# Nanobody mutations against a single-stranded DNA-binding protein

The target is a single-stranded DNA-binding protein, or possibly one domain of it, from an Actinomycetota bacterium.

Target sequence: MANKGNQYKNRVELAGRVSGEPSEKTLPSGDVVAEFRLVIDRDDREGVDTLDVAVWKAQLRKRALSLEAEEWIGIKGVLRRRFWKGSTGIASRWQVEAREIERI

Starting nanobody, numbered sequentially along its chain: QVQLQESGGGLVQAGGSLRLSCAVSGIKVSSDPMYWYRQAPGKQRELVAIIRPSGSTLYADSAKGRFTISRDNTKNTVYLQMDNLKPEDTAVYYCNADVNLRDYWGQGTQVTVSS

Modelled complex:
């Protein structure tokens, strides 16, 4: 009997509205990232999910920075946990790393 | 064909002002986001300002409070008003458009700020 190997999968597809103003920053490493928030209404209860989005590729950062608050977009990407040194140790947060951004 | 041509650069003393212009043909400046970038010697090209189709704007931190992006839809021209210029603003300034996933760049205009 041959065992089939498993494949890792990390895919996110979202549609929602932009919240706030997109921003861009240069990290101490020299890497450049654009960031914004995406709001998605919940269909299982009242309220919304507010998701942090990070954009690293230069061409996609330009698109991200042109987004306006309340604009509807679709995102394809991956879920990433980012780590850094905090005041009391290692800190982290989850972000959607966008690979595609589409206005809808 | 889409073409972008910058003008208005030059030599100016610190504290002075310049207005850059970007004449655009082939597209309307109100239909797609329009950008100003700059590149200092030995540095990466960096965003300065965006004007969106709606007319809303976004500025890099280095430009806030000193620079103003605007457009004249009748002349199909984008502007960058630069006030209180500093030596670190010395760079080649580029006009840019993102149209249907294609980038269009002008040739750039040199801004030199002397101390």
């Amino acid at each position: 009997m041959a065992n089939k190997g498993n494949q890792y999968k990390n895919r996110v597809e979202l549609a929602g509205r932009v919240s706030g103003e997109p921003s861009e920053k240069t990290l101490p490493s020299g890497d450049v990232v654009a960031e914004f928030r995406l709001v998605i209404d919940r269909d299982d209860r009242e309220g919304v999910d507010t998701l942090d989005v990070a954009v690293w590729k230069a061409q996609l950062r330009k698109r991200a920075l042109s987004l306006e608050a309340e604009e509807w977009i679709g995102i394809k990407g991956v879920l990433r946990r980012r780590f850094w040194k905090g005041s009391t140790g290692i800190a982290s947060r989850w972000q959607v790393e966008a690979r595609e951004i589409e206005r809808i | 064909q889409v073409q972008l041509q910058e003008s208005g650069g030059g030599l100016v003393q610190a504290g002075g002002s310049l207005r850059l212009s970007c004449a655009v043909s082939g597209i309307k400046v109100s239909s797609d986001p329009m950008y100003w970038y700059r590149q200092a010697p030995g540095k990466q090209r960096e965003l300065v300002a965006i004007i969106r189709p709606s007319g809303s704007t976004l500025y890099a931190d280095s430009a806030k409070g000193r620079f103003t992006i605007s457009r004249d839809n009748t002349k199909n021209t984008v502007y960058l008003q630069m006030d209180n210029l500093k030596p670190e603003d010395t760079a080649v300034y580029y006009c840019n458009a993102d149209v249907n996933l294609r980038d269009y760049w002008g040739q750039g205009t040199q801004v030199t700020v002397s101390s």

Every structure and binding verdict here comes from a computed prediction, and none from a measurement.

## Candidate 1

Problem: Is D98->I/D103->S, in the nanobody's CDR3, predicted to gain affinity over the parent (the best design so far, here the starting one)?

Solution: No, predicted affinity drops sharply, and no reliable pose emerges. The parent's D103 hydrogen-bonds to target Q59 and forms a salt bridge with target K62, while its D98 only grazes these residues and target R63. Removing both acids beside a positively charged helix plausibly explains the loss.

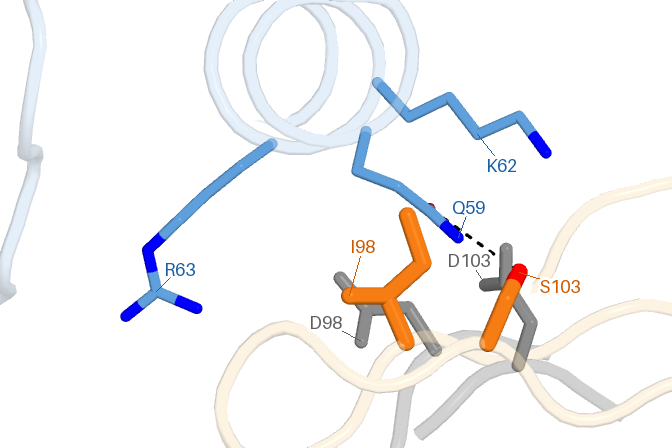
D98->I/D103->S near target Q59, K62 and R63, with old side chains gray, new ones orange and target residues blue. Here and below, any dashes link polar atoms that lie close in one sampled model; some don't hold up in repeat predictions, and the text doesn't count them.

## Candidate 2

Problem: Classify R52->Y/D103->F as affinity-enhancing, affinity-reducing or neutral in the model.

Solution: Strongly affinity-reducing, with no credible modelled complex. In the parent's CDR2, R52 forms a salt bridge with target E21, hydrogen-bonds to the target backbone at L65, S66 and L67, and lies against S66 and E68. Neutral rings can replace neither its charge nor that of binder D103, so either mutation could be responsible.

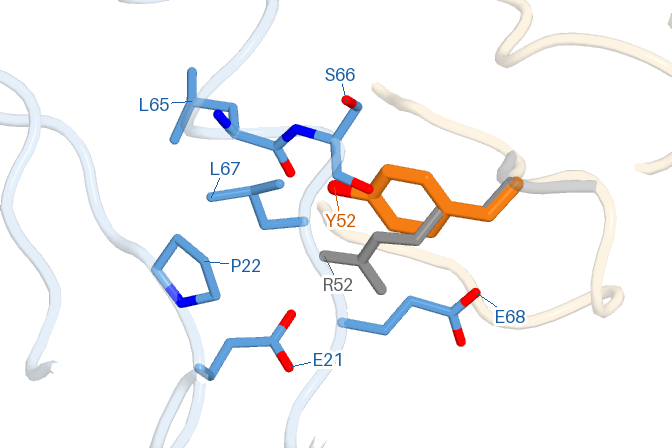
R52->Y, overlaid on the parent's pose, near target E21 and L65 to E68.

## Candidate 3

Problem: If R52->M were made alone, would the nanobody be expected to lose grip on the target?

Solution: Yes, its predicted grip loosens greatly, leaving no dependable pose. Methionine is long and flexible like arginine, but cannot pair with target E21 or donate side-chain hydrogen bonds to the target backbone. Binder position 52 apparently needs a positively charged tip as well as reach.

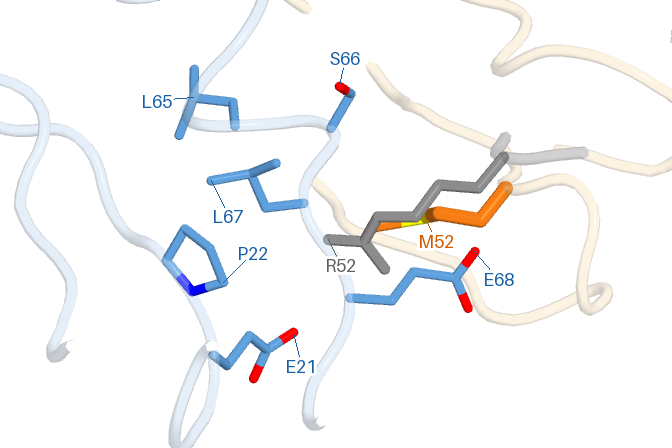
R52->M beside target E21 and L65 to E68.

## Candidate 4

Problem: State whether N96->I/D103->Q, in CDR3, is favourable or unfavourable for predicted binding.

Solution: Neither; it looks neutral. Binder I96 loses the hydrogen bond that N96 makes to target K62. Binder Q103 gives up the salt bridge, but hydrogen-bonds to the backbone of target Q59 and rests against Q59 and K62. New packing, of binder I50 on target S66 and binder W105 on target K62, may help offset the losses.

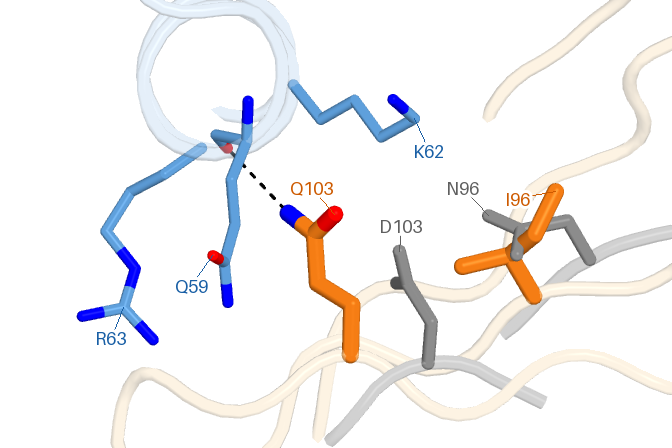
N96->I/D103->Q beside target Q59, K62 and R63.

## Candidate 5

Problem: How does predicted binding shift, if at all, with D98->I/D103->N?

Solution: It shifts far downward, and the model finds no convincing pose. Asparagine at binder position 103 keeps aspartate's shape but cannot form the salt bridge with target K62. Because candidate 4 tolerates losing that charge, suspicion falls on D98->I, which is shared with candidate 1, although neither candidate isolates it.

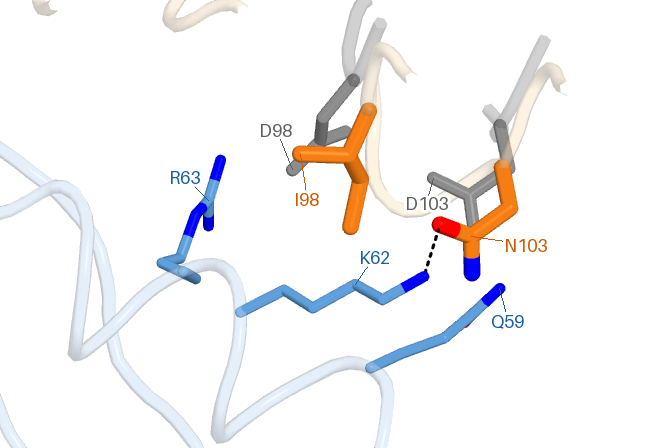
D98->I/D103->N near target Q59, K62 and R63.

## Candidate 6

Problem: Is R52->K/L101->F a gain-of-affinity change in the prediction?

Solution: Yes, predicted affinity improves, and this candidate becomes the parent. Binder K52 keeps the salt bridge with target E21 and the bonds to the target backbone at L65 and L67, losing the one at S66. In CDR3, F101 lies against target R63 as leucine does, and its flat ring may suit arginine better. Binder S54 also gains a backbone hydrogen bond to target E68, while binder S56 loses its bond to that residue. The pairing leaves the credit unassigned.

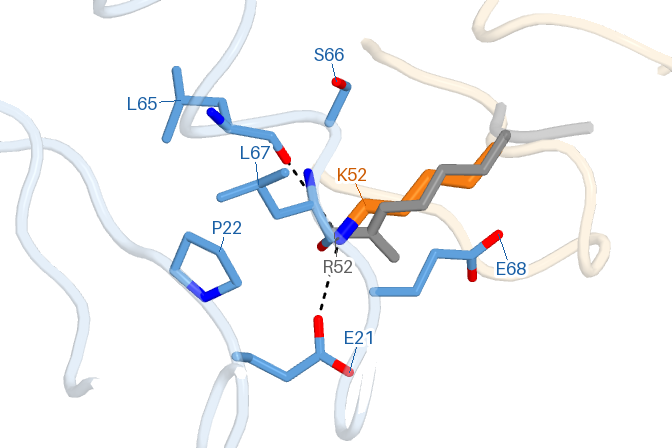
R52->K beside target E21 and L65 to E68.

## Candidate 7

Problem: Classify the CDR2 mutation L58->W as enhancing, reducing or neutral for predicted affinity.

Solution: Affinity-enhancing in the model, so W58 is carried forward. The parent's L58 only brushes target P22 and L65, whereas tryptophan settles against target E24 and L65. The larger ring probably covers surface that leucine cannot reach.

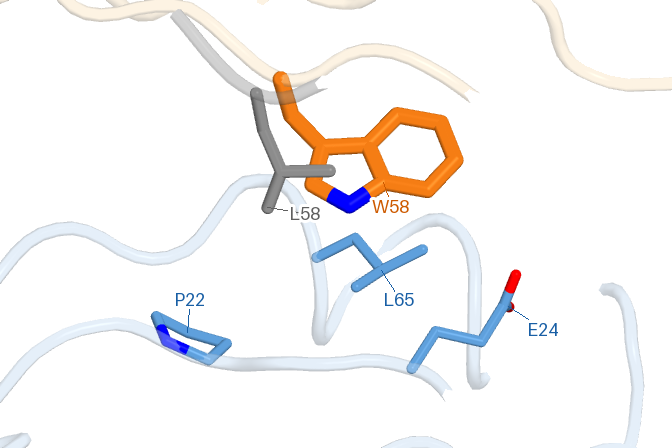
L58->W beside target P22, E24 and L65.

## Candidate 8

Problem: Would Y35->R/S54->E be expected to cost the nanobody its grip?

Solution: Yes, the predicted grip weakens drastically, with no trustworthy pose. In the parent, CDR1 residue Y35 rests on target K62, and CDR2 residue S54 hydrogen-bonds to target E68. Each mutation would put a charge beside a like charge, so repulsion at either site is a plausible cause.

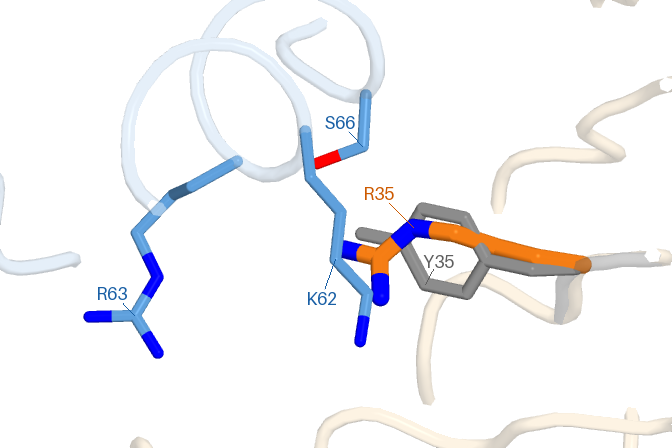
Y35->R, overlaid on the parent's pose, near target K62, R63 and S66.

## Candidate 9

Problem: State whether K52->R is favourable or unfavourable for modelled binding.

Solution: Neither; it looks neutral, and the parent keeps K52. Arginine makes the same salt bridge with target E21, the same bonds to the target backbone at L65 and L67, and the same packing on S66 and E68. Either long, positive side chain seems to serve, which suggests that L101->F supplies the gain in candidate 6.

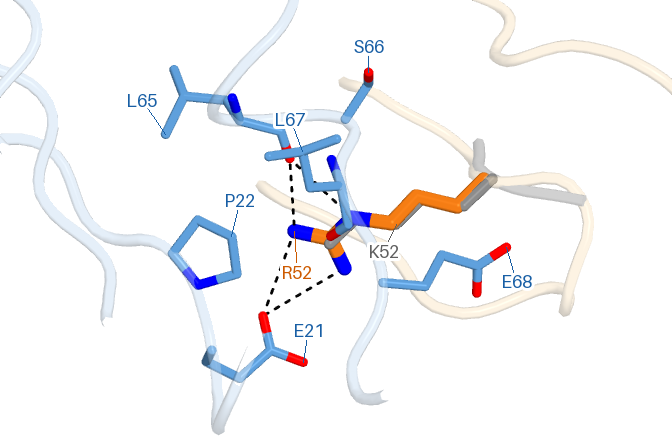
K52->R beside target E21 and L65 to E68.

## Candidate 10

Problem: Which way, if any, does S54->D move predicted binding?

Solution: Predicted binding moves downward. Binder D54 keeps the backbone hydrogen bond to target E68 but loses the one made by serine's hydroxyl, and brings its own negative charge close to that glutamate. Repulsion is the likely cost, and may also contribute in candidate 8.

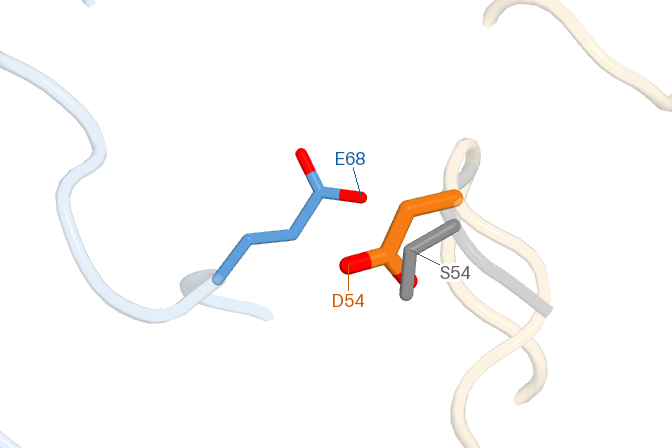
S54->D beside target E68.

## Candidate 11

Problem: Is P33->Y, in CDR1, predicted to be a gain-of-affinity mutation?

Solution: No, it greatly reduces predicted affinity, and no reliable complex forms in the model. The parent's compact P33 sits against target S66. Tyrosine may be too large for that space, or the loop may depend on proline's rigidity; without a pose, the cause stays open.

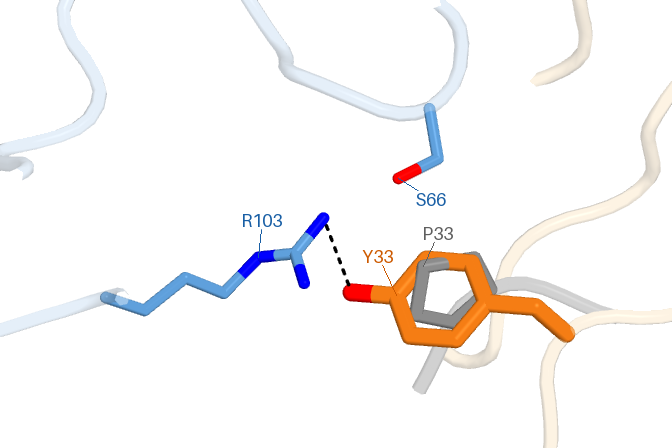
P33->Y near target S66 and R103.

## Candidate 12

Problem: Classify D103->V as affinity-enhancing, affinity-reducing or neutral in the prediction.

Solution: It is predicted to be affinity-reducing. Binder V103 hardly reaches target Q59 and K62, so both the hydrogen bond and the salt bridge disappear. Binder L47 and D98 now lean on target K62, apparently without making up the difference. Together with candidate 4, this suggests that binder position 103 benefits from a side chain able to hydrogen-bond with the target helix.

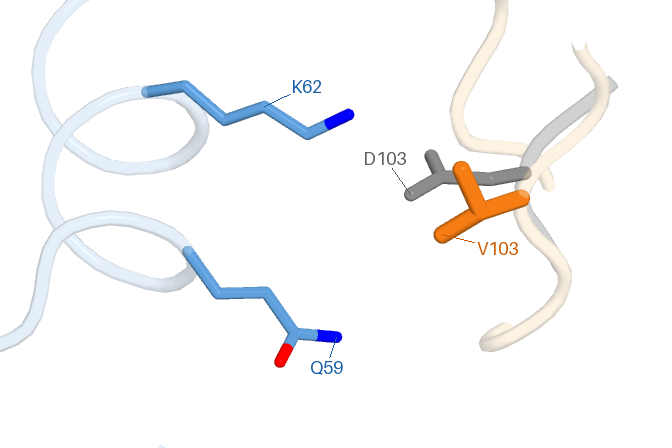
D103->V beside target Q59 and K62.

## Candidate 13

Problem: If D98->E/F101->Y were made, would the modelled grip on the target loosen?

Solution: No, it is predicted to tighten, and this candidate becomes the parent. Binder E98 preserves the salt bridge with target R63 that D98 has by now formed. Binder Y101 still lies against R63, and adds packing on target E102 and a hydrogen bond to the backbone of target R103. Binder S56 also regains its bond to target E68. The tyrosine hydroxyl is an appealing explanation, but the two mutations are not separated.

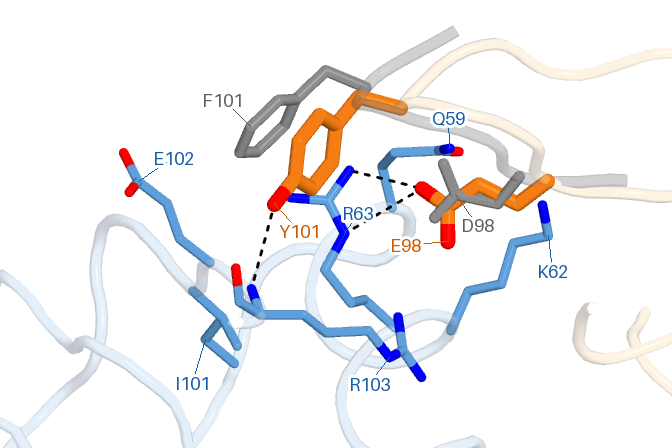
D98->E/F101->Y near target K62, R63, E102 and R103.

## Candidate 14

Problem: State whether Y101->N/D103->L is favourable or unfavourable for predicted binding.

Solution: Unfavourable in the model. Binder N101 keeps the contacts with target E102 and R103, but trades ring packing on target R63 for a backbone hydrogen bond. Binder L103, like valine, only skims target Q59 and K62, and binder S56 loses its bond to target E68. Binder E98 gains salt bridges with target K62 and R103, which seem insufficient. Either mutation could contribute to the decline.

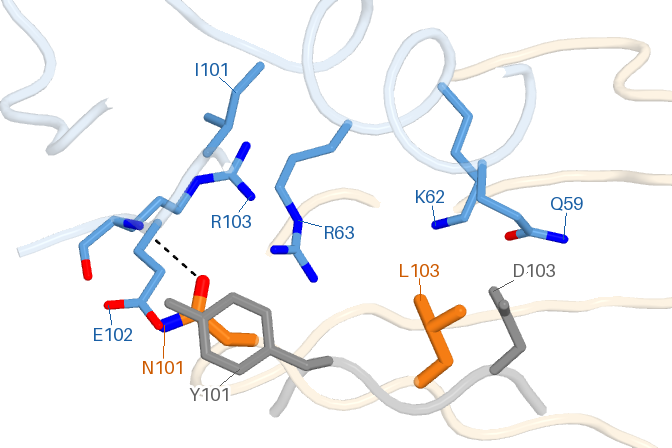
Y101->N/D103->L near target Q59, K62, R63, E102 and R103.

## Candidate 15

Problem: How does predicted binding respond, if at all, to K28->I/S56->T?

Solution: Predicted binding stays about level, and the parent is retained. Binder position 28, in CDR1, has no lasting target contact with either side chain. In CDR2, T56 loses serine's hydrogen bond to target E68 and only grazes E21 and E68, which suggests that this bond matters little.

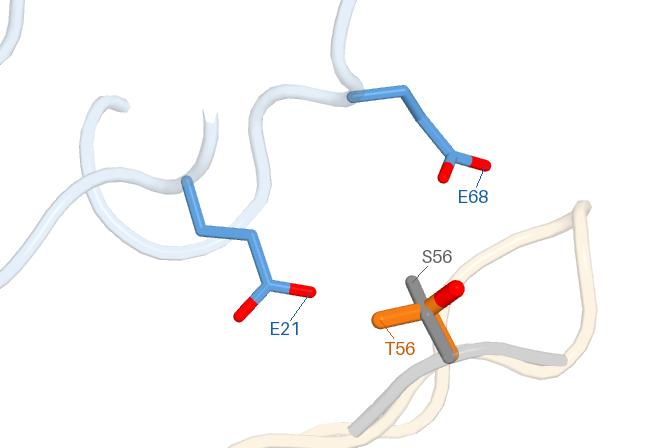
S56->T beside target E21 and E68.

## Candidate 16

Problem: Is K52->Y/S54->Y expected to gain affinity?

Solution: No, predicted affinity falls steeply, with no credible pose. Two bulky rings replace the binder residues that pair with target E21 and hydrogen-bond along target L65, L67 and E68. Losing the charge at binder position 52 may be enough, as in candidate 3, so the effect of Y54 remains unknown.

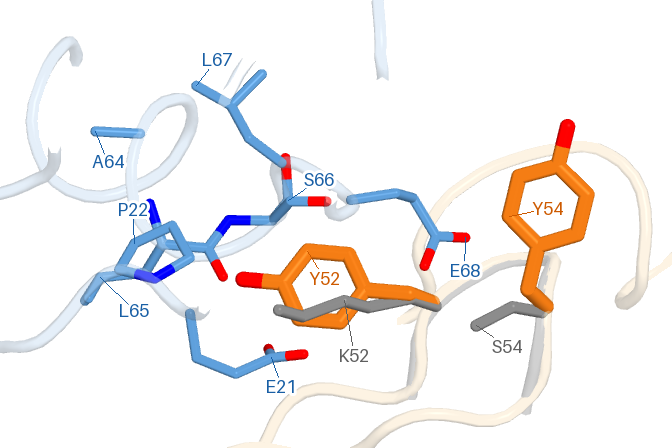
K52->Y/S54->Y, overlaid on the parent's pose, near target E21 and L65 to E68.

## Candidate 17

Problem: Classify S56->T alone as enhancing, reducing or neutral for modelled affinity.

Solution: Neutral in the model, so the parent keeps serine. Binder T56 again makes only glancing contact with target E21 and E68, confirming within the prediction that the hydrogen bond from S56 is dispensable.

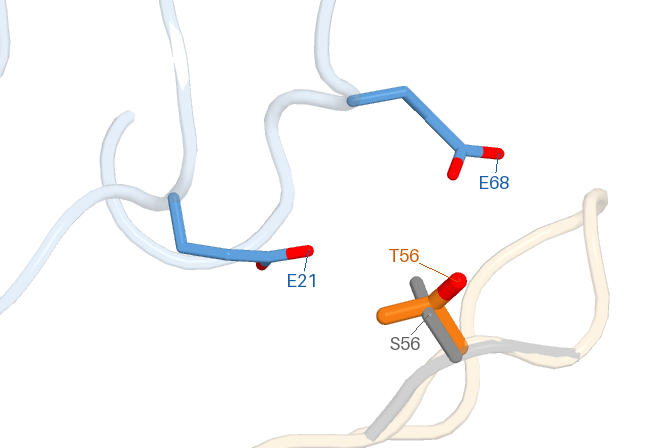
S56->T near target E21 and E68.

## Candidate 18

Problem: Would a nanobody carrying Y35->E/P53->R be predicted to lose grip on the target?

Solution: Yes, its predicted grip loosens, and the parent stands. Binder E35 gains a salt bridge with target K62 but loses tyrosine's packing and hydrogen bond at target S66. In CDR2, P53 scarcely meets target E68; R53 forms a backbone hydrogen bond to it and a salt bridge with target E71, but approaches the like-charged target R103. Binder L47 gains contact with target K62, while binder Y37 loses it and binder S56 loses its bond to target E68. These costs appear to outweigh the new salt bridges, though neither mutation can be singled out.

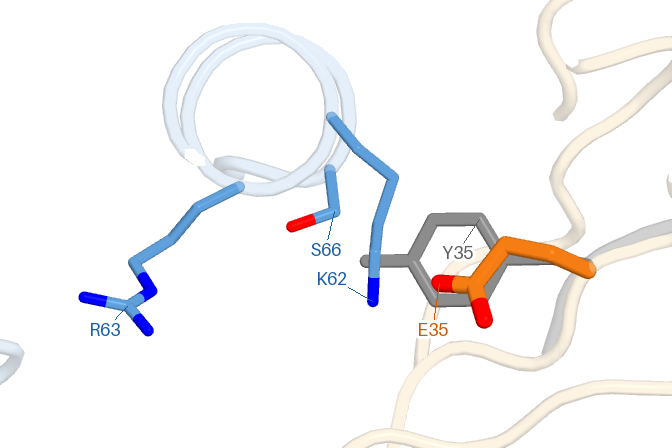
Y35->E beside target K62, R63 and S66.

## The resulting design

The best design is candidate 13, which carries R52->K/L58->W/D98->E/L101->Y relative to the start. It is predicted to bind far better than the starting nanobody, with a confidently modelled interface.

Final sequence: QVQLQESGGGLVQAGGSLRLSCAVSGIKVSSDPMYWYRQAPGKQRELVAIIKPSGSTWYADSAKGRFTISRDNTKNTVYLQMDNLKPEDTAVYYCNAEVNYRDYWGQGTQVTVSS

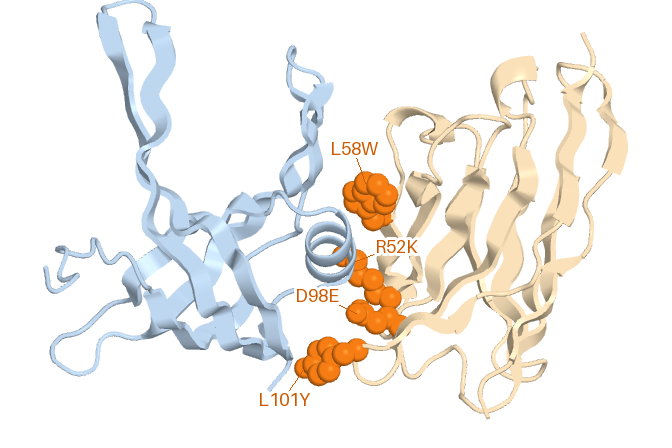
The final complex, with the target pale blue, the nanobody pale orange and side chains that differ from the start as orange spheres.

## What the predictions favour against this target

The interface centres on the target helix from Q59 to S66 and the acidic loop residues E21 and E68. On the acidic side, the predictions favour lysine or arginine at binder position 52, to pair with target E21 and bond to the target backbone. They also favour serine at binder 54 beside target E68, and tryptophan at binder 58 against target E24 and L65.

Facing the helix's positive K62 and R63, they favour an acid at binder 98 and aspartate at binder 103, although glutamine there is tolerated alongside N96->I. An aromatic ring suits binder 101, where tyrosine also reaches the target backbone at R103. Binder P33 and Y35 are best kept against the helix, while positions 28 and 56 tolerate the changes tried.

The predictions argue against an uncharged residue at binder 52, an acid at 54, a bulky ring at 33 and a hydrophobic residue at 103. New salt bridges do not guarantee better predicted binding when existing packing is lost.